# Side-chain preferences of a minibinder against an HTH-type transcriptional regulator

A surface that mixes aromatic and aliphatic side chains with amides, histidines and charged groups poses a double problem: a binder must cover the nonpolar parts without stranding the polar ones away from water. The site examined here, on an HTH-type transcriptional regulator from Bacillota, was such a surface, formed mostly by helices. All structures and outcomes were computed, and none was confirmed by experiment.

Target sequence: MENTEWELNEEKQSFIEKLGIYYESYGIPRIGGRILGLMLVSYQPVSAEQISKFLQVSRGSISTNVRLLVSNGLLEKTSKAGDRTDYYTISESIWDHAIKVRIDGFKHLKQIVAHGVKTVEEDAVTNKHLPDMHRWINKMIDSHEKALVEWRKEMED

Starting minibinder, 87 residues: SPDEFFNSPNFKFNLVFFFAPFLAHLSEKGNKDAYKKVLKAILKAVKSKEKDPRKIFKKLADSVQKTYKDAGDEQMFSYLFFLSAFN

Folding the sequences together gives this model.
């Protein structure tokens, strides 16, 4: 009996479960991370029936969660000519979107902090806390924007 | 990693940066009521006297999730996926 085939299946299953637990620690239902993990280790698009079978979760639950992942840009739906079945794969823009979401958050926080800096500059000469935070946010925006530009260039191939 | 995020001496800072994108999203959508609720929840979490950072995070995440659910907005989970990729 081939231990190698069993270990390869067990290794993929372990990755899937660990990713589910990882995202669950941030308040995401475990099934969402498990679906994403399956997609990351799959070489080909996967149908909802295949996801349900591999993860041993009901078709209804899979359909609900896959719809949410597609509508939120984490998965893409695809089809084959002459095949009525819907297949799913990791969105090609997933990492681009992940970086952009953080940039948007930093930019919004920068606006809030910039207003606070003005109130302190008028009232206190030596207060460094808000100006230091503002400088840190700018460094984070700059580094993330550079990473996004470089990532997009790599993906244009 | 979760441990690096939750056990950091700068946990409150990590918390604000983690949830700021929800404020950006709600601002873009023009949902002022939801925006104010999320901002209030973030400030409450920052001021919390709770010693367990995971409990602080869970309470804030639950509040944000309820705010999104009440607004009929399904995008909360995609933001959690994207934001956790950087921890």
């Amino acid at each position: 009996m081939e231990n190698t085939e069993w270990e390869l299946n067990e290794e993929k299953q372990s990755f899937i479960e660990k990713l589910g637990i990882y995202y669950e620690s941030y308040g995401i239902p475990r099934i969402g991370g498990r679906i994403l993990g399956l997609m990351l280790v799959s070489y080909q698009p996967v149908s909802a029936e295949q996801i349900s079978k591999f993860l041993q979760v009901s078709r209804g639950s899979i359909s609900t969660n896959v719809r949410l992942l597609v509508s939120n840009g984490l998965l893409e739906k695809t089809s084959k000519a002459g095949d009525r079945t819907d297949y799913y794969t990791i969105s090609e823009s997933i990492w681009d979107h992940a970086i952009k979401v953080r940039i948007d958050g930093f930019k919004h926080l920068k606006q809030i902090v910039a207003h606070g800096v003005k109130t302190v500059e008028e009232d206190a000469v030596t207060n460094k806390h808000l100006p230091d935070m503002h400088r840190w946010i700018n460094k984070m925006i700059d580094s993330h924007e550079k990473a996004l530009v470089e990532w997009r260039k790599e993906m244009e191939d | 990693s979760p441990d690096e995020f939750f056990n950091s001496p700068n946990f409150k800072f990590n918390l604000v940066f983690f949830f700021a994108p929800f404020l950006a999203h709600l601002s873009e959508k023009g949902n002022k009521d939801a925006y104010k609720k999320v901002l209030k929840a973030i400030l409450k979490a920052v001021k919390s006297k709770e010693k367990d950072p995971r409990k602080i995070f869970k309470k804030l995440a639950d509040s944000v999730q309820k705010t999104y659910k009440d607004a009929g907005d399904e995008q909360m989970f995609s933001y959690l996926f994207f934001l956790s990729a950087f921890n």

Each candidate was made from the best design so far and compared with it. Substitutions always refer to the binder and were carried forward only where stated.

## The nonpolar faces of binder helices 2 and 5

There was reason to expect that F81I/N87Y made binding far weaker. In the starting design, binder F81 on helix 5 lay among target Y23, I28, G32, G33, L36, L69 and L74, while the terminal N87 touched target Y26. The candidate could not be placed reliably on the target. Isoleucine may have filled this hydrophobic pocket poorly, but its effect could not be separated from that of the new tyrosine.

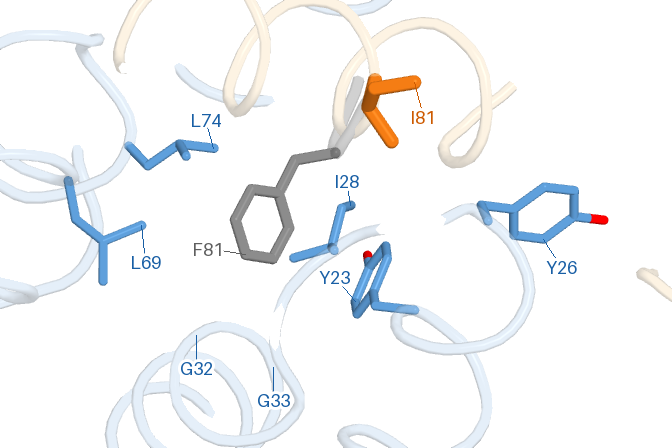
F81I is overlaid on the earlier pose near target Y23, I28, L69 and L74, with the old side chain gray, the new one orange and target residues blue. Throughout, dashed lines are the polar contacts of just the one model drawn; the discussion ignores those that don't recur across predictions.

After F17V/F86L, the binder was predicted to bind tighter, and both substitutions were carried forward. On helix 2, F17 had reached target F106, L109, W136 and I137, whereas valine met R102 and F106. On helix 5, position 86 moved from target A98, I99 and R102 to I94, W95 and A98. The whole pose shifted: binder Y79 gained a hydrogen bond to target H97 and binder F82 reached target Y23, although some other helix 5 contacts lapsed. The smaller side chains may together have allowed a better seating.

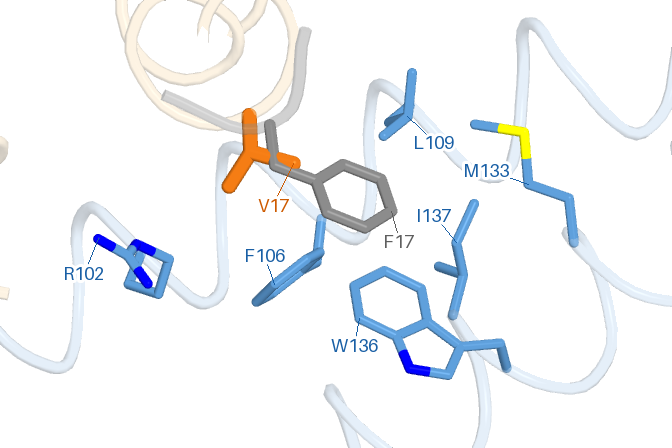
F17V is shown with target R102, F106, L109, W136 and I137.

## The surface around target Y26 and N72

The F6T/Q75N change decreased the binder's predicted affinity. F6 on helix 1 had rested against target Y26, and threonine kept no lasting contact. Q75 on helix 5 had lain against target S71, whereas the shorter asparagine only grazed target L68 and N72. Contacts from binder P2 to target Y22 and binder A85 to target Y26 also disappeared. Lost reach at either position could have been responsible.

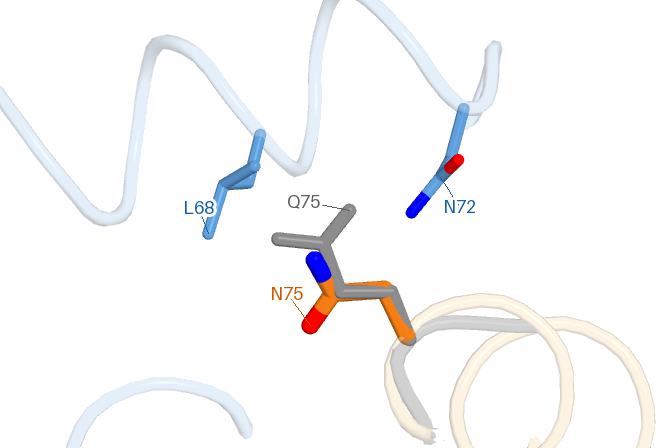
Q75N is shown in the new pose with target L68 and N72.

In the model, F81W/A85K appeared to leave the binder far worse at binding. Since the shift in pose, binder F81 had lain against target Y26 and I28, while binder A85 sat against target Y23 and Y26, its backbone hydrogen-bonded to target Y22. No dependable pose emerged for the candidate. Both substitutions added bulk and one added charge, which this closely fitted patch probably could not accommodate.

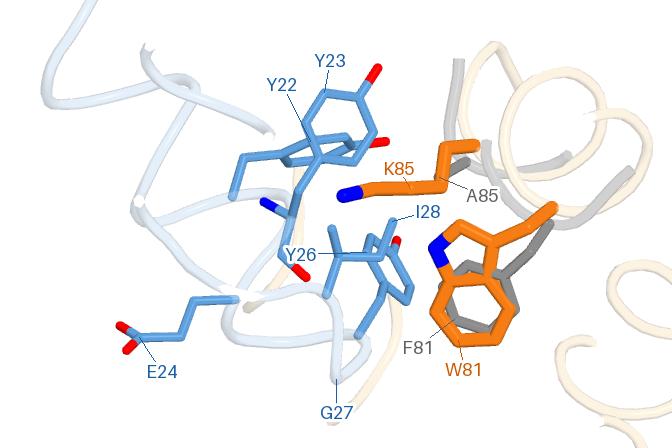
A85K and F81W are overlaid on the earlier pose near target Y22, Y23, Y26 and I28.

Engineered into the best design so far, L23T/A85I greatly loosened predicted binding. Binder L23 on helix 2 had touched target H108, and the candidate again lacked a reliable placement. A second failure with a larger residue at position 85 suggested that the target tyrosines left room for little more than a methyl group, although neither candidate isolated that position. Threonine, which is less suited to helices than leucine, may also have contributed.

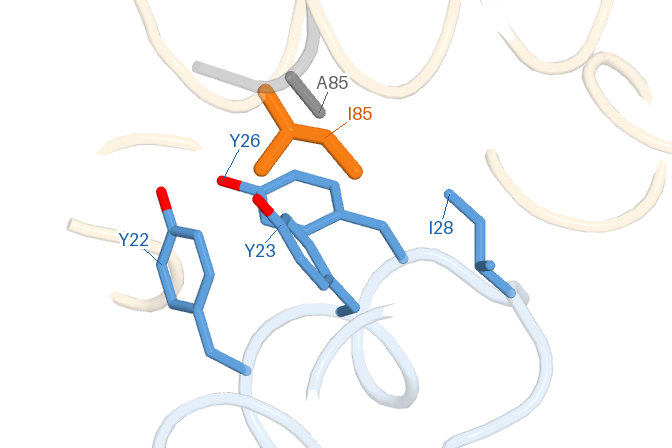
A85I is shown with target Y22, Y23, Y26 and I28.

There was reason to expect that P2V/S78Q made binding neither stronger nor weaker. At the start of helix 1, valine kept proline's contact with target Y22 but not with S25. On helix 5, S78 had only brushed target N72, and glutamine found no steady partner. These contacts seemed to contribute little in this design.

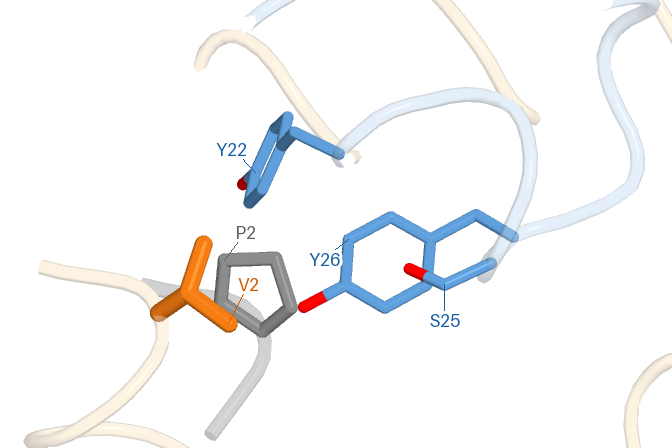
P2V is shown with target Y22, S25 and Y26.

## The pocket beside target I28 and its rim

After Y79R/F81L, the binder was predicted to bind much tighter, and this candidate became the best design so far. Binder Y79 had touched target N72 and L74 and hydrogen-bonded to H97. Arginine stayed against target N72 and bonded to its backbone, a natural role for a long, flexible hydrogen-bond donor. Leucine at 81 retained target I28 and gave up Y26, while binder L23 lost target H108. The gain may therefore have reflected a better fit over a smaller area, and neither substitution could be credited alone.

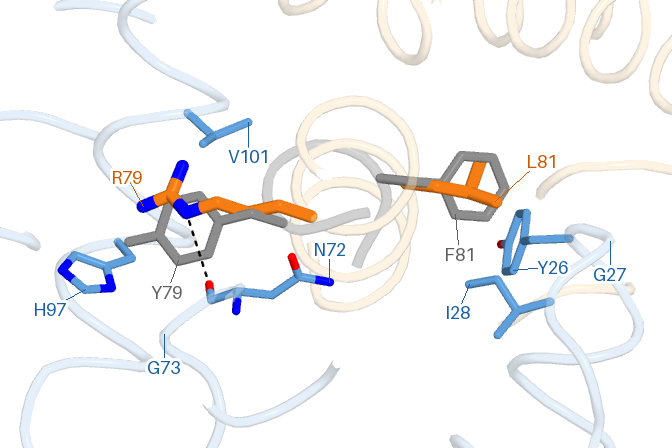
Y79R and F81L are shown with target Y26, I28, N72 and H97.

The S78L/L83T change sharply decreased computed affinity. Binder S78 had by now formed a hydrogen bond to target N72, which a leucine side chain could not make, and L78 leaned on target L68 instead. Binder L83 had spanned target H97, A98 and V101, whereas threonine reached only A98. Helix 5 thus lost both a polar link and nonpolar coverage, either of which may have been costly.

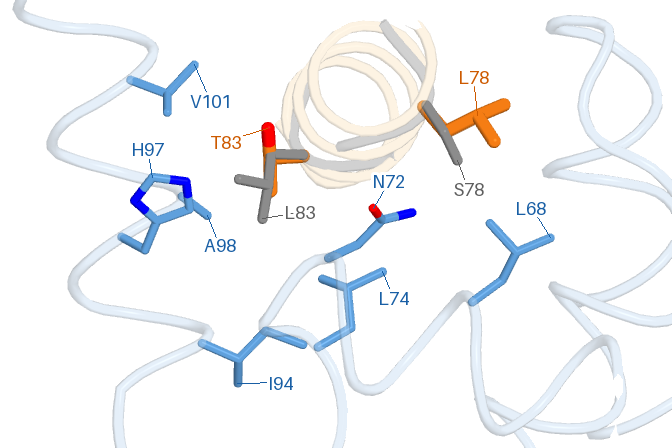
L83T and S78L are shown with target L68, N72, H97, A98 and V101.

In the model, V17L/F82W appeared to leave the binder better at binding, and both substitutions were retained. Leucine at 17 touched target F106, as valine had. Binder F82 had occupied the pocket lined by target Y23, I28, G32, L69 and L74, and tryptophan kept these neighbors while extending to L36. Binder R79 gained a hydrogen bond from its own backbone to target N72, and binder L86 reached target L74, although the bond from binder A85 to target Y22 was lost. Fuller occupation of the pocket by the indole ring was a plausible explanation.

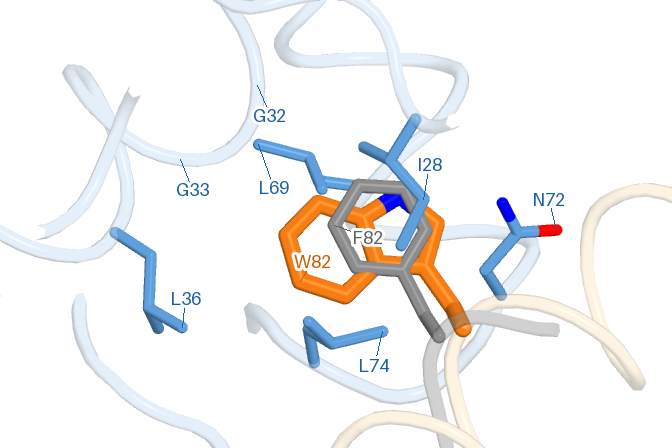
F82W is shown with target I28, G32, L36, L69 and L74.

Introduced into this new best design, R79K/L81S loosened modelled binding. Lysine remained against target N72 but made none of arginine's hydrogen bonds, and serine scarcely reached target I28. Positive charge alone may not have replaced the guanidinium group, though the loss of leucine's nonpolar contact could equally have explained the result.

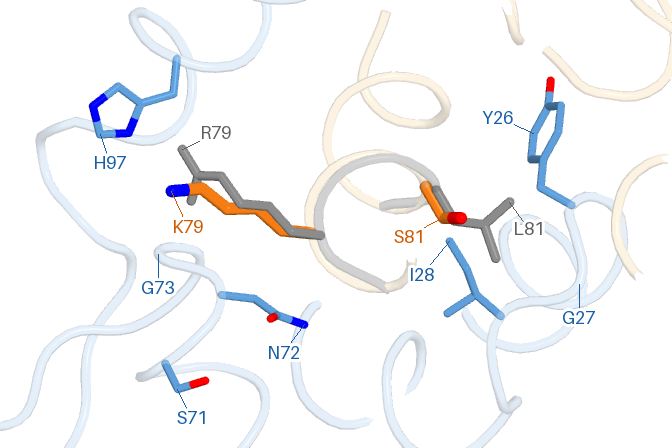
R79K and L81S are shown with target I28, S71, N72 and G73.

There was reason to expect that L39E/W82F made binding weaker. Position 39 on helix 3 had no stable target contact with either side chain. Phenylalanine at 82 touched the same pocket residues as tryptophan, but binder Q75 and the backbone of binder R79 lost hydrogen bonds to target N72, and binder L86 lost target L74. The larger ring may have helped to position its neighbors, or glutamate may have disturbed the binder's own fold.

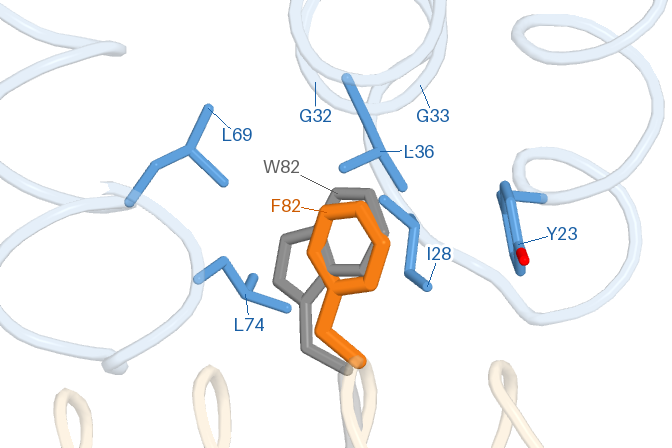
W82F is shown with target Y23, I28, G32, L36, L69 and L74.

## The outer contacts and the polar patch at target N72

After P2I/L43H, the binder was expected to bind about as before. Isoleucine at 2 retained target Y22 and Y26 while losing S25, and position 43 on helix 3 had no persistent target contact before or after. As with valine, an aliphatic side chain seemed an adequate stand-in for proline.

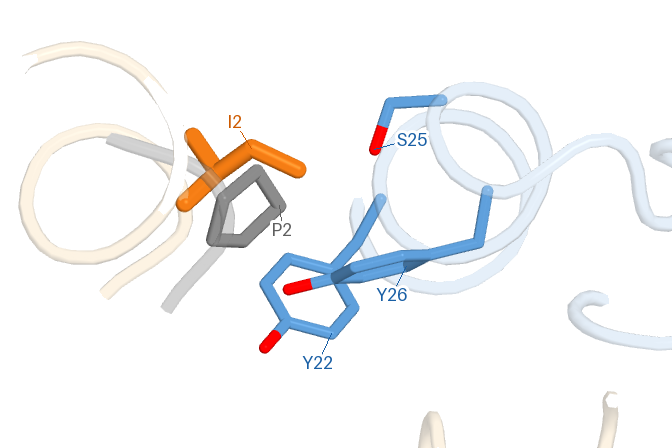
P2I is shown with target Y22, S25 and Y26.

The A20L/L43A change did not appreciably alter predicted affinity. On helix 2, leucine kept alanine's contact with target G105 and added L109, but binder V16 lost its own contact with that residue. Position 43 again made no steady contact. One nonpolar interaction had apparently been traded for another.

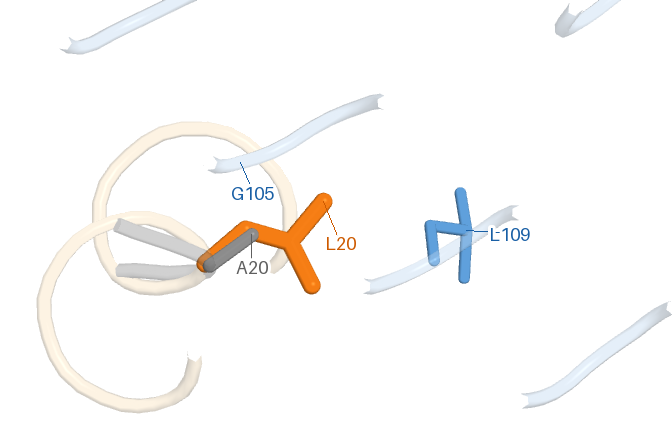
A20L is shown with target G105 and L109.

In the model, A24T/R79S appeared to leave the binder far worse at binding. Threonine on helix 2 kept alanine's contacts with target D104 and H108 and added a hydrogen bond to the D104 backbone. Serine still touched and hydrogen-bonded to target N72, but without the backbone bonds seen with arginine. Binder Q75, L80 and L86 also lost interactions with target N72, V101 and L74, respectively. A general loosening along helix 5 may have outweighed the new bond.

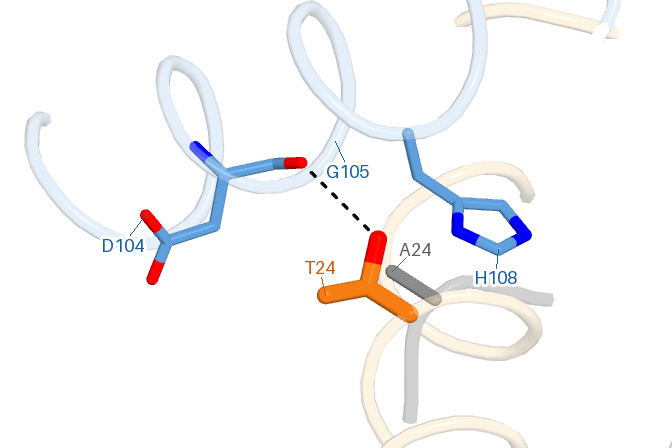
A24T is shown with target D104, G105 and H108.

Engineered into the best design so far, P2M/R79F greatly loosened predicted binding. Binder P2 had touched target Y22, S25 and Y26, and binder R79 had bonded to target N72, but the candidate gave no trustworthy pose for comparison. Phenylalanine was the likelier cause, because its ring cannot donate arginine's hydrogen bonds and position 2 had tolerated other nonpolar residues.

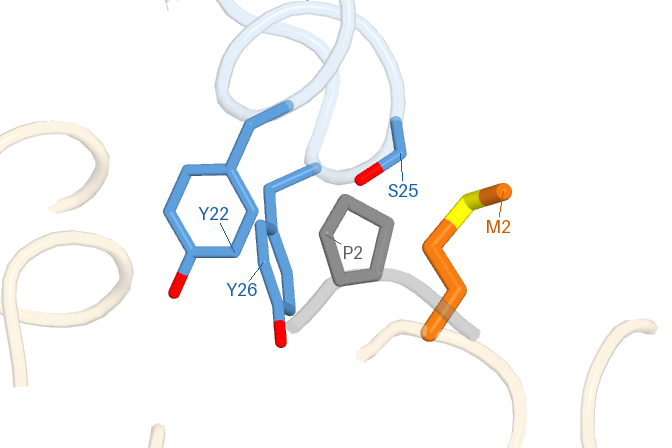
P2M is shown with target Y22, S25 and Y26.

There was reason to expect that F13N/L39I made binding weaker. F13 on helix 2 had rested on target M133, a contact that asparagine did not maintain, and position 39 still had no steady partner on the target. The backbone of binder S84 gained a hydrogen bond to target R102, but binder P2, A24 and N87 lost interactions with target Y26, D104 and the A98 backbone, respectively. Removing a favorable pairing of aromatic ring and methionine may have contributed.

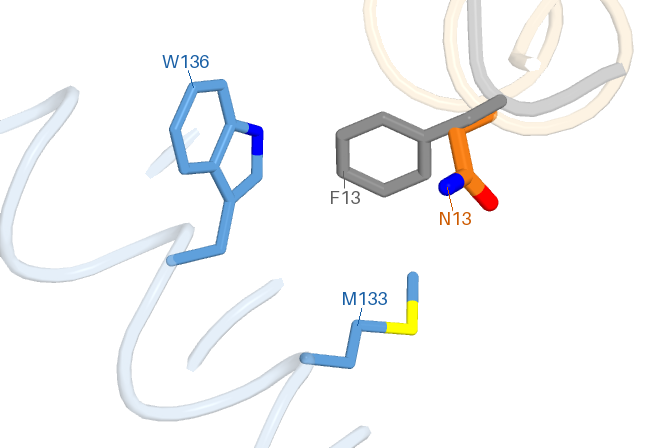
F13N is shown with target M133 and W136.

After Q75L/R79S, the binder was predicted to bind more loosely. Binder Q75 had hydrogen-bonded to target S71 and N72, whereas leucine merely lay against S71. Serine at 79 again bonded to target N72 without the backbone interactions, and binder L86 again lost target L74. Both candidates containing R79S had fared poorly, consistent with a preference for arginine, although each carried another substitution.

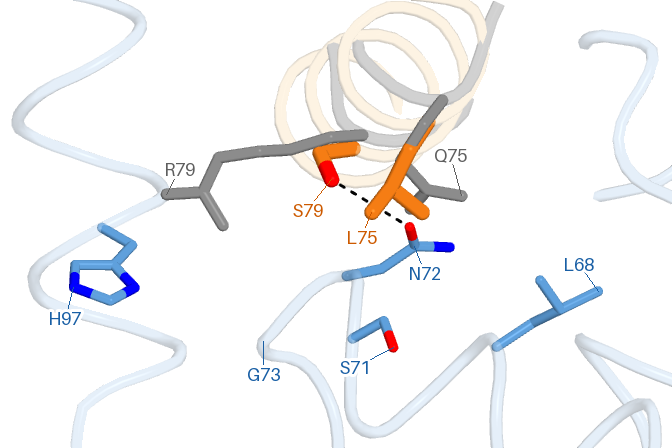
R79S and Q75L are shown with target L68, S71, N72 and G73.

The S1T/P2L change left expected affinity essentially unaltered. The binder's first residue had only skimmed target Y22 and Y26, and as threonine it skimmed Y22 alone. Leucine preserved proline's contacts with target Y22, S25 and Y26, again suggesting a tolerant edge of the interface.

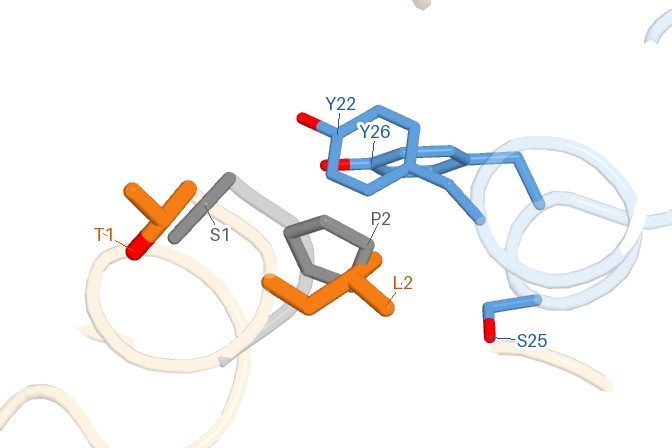
P2L and S1T are shown with target Y22, S25 and Y26.

## The interface as a whole

The best design overall was the V17L/F82W candidate. It differed from the start by F17L/Y79R/F81L/F82W/F86L, had a confidently modelled interface and was predicted to bind far better.

Final sequence: SPDEFFNSPNFKFNLVLFFAPFLAHLSEKGNKDAYKKVLKAILKAVKSKEKDPRKIFKKLADSVQKTYKDAGDEQMFSRLLWLSALN

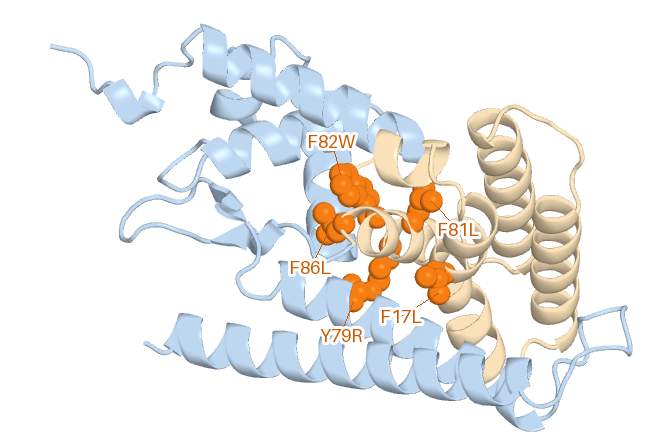
The final complex is shown with the target pale blue, the binder pale orange and side chains that differ from the start as orange spheres.

The predictions favored an interface centered on binder helix 5, although paired substitutions left each individual preference an inference. A large aromatic residue, W82, suited the pocket between target Y23, I28, L36, L69 and L74. Leucines suited the surrounding positions, with 81 on target I28, 83 on target H97, A98 and V101, and 86 toward target I94 and W95. A small residue at 85 fitted against target Y23 and Y26. The patch at target S71 and N72 favored hydrogen-bonding partners, supplied by binder Q75, S78 and R79. Further out, binder F6 and F13 provided aromatic cover for target Y26 and M133, and an aliphatic residue at 17 met target F106.

Binder positions 1, 20 and 43 tolerated the changes tried, and position 2 accepted valine, isoleucine or leucine, all without predicted gain. The predictions argued against added bulk at 85, tryptophan or serine at 81, a smaller ring at 82, small polar residues at 6, 13 or 83, and replacements that gave up the hydrogen bonds around target N72.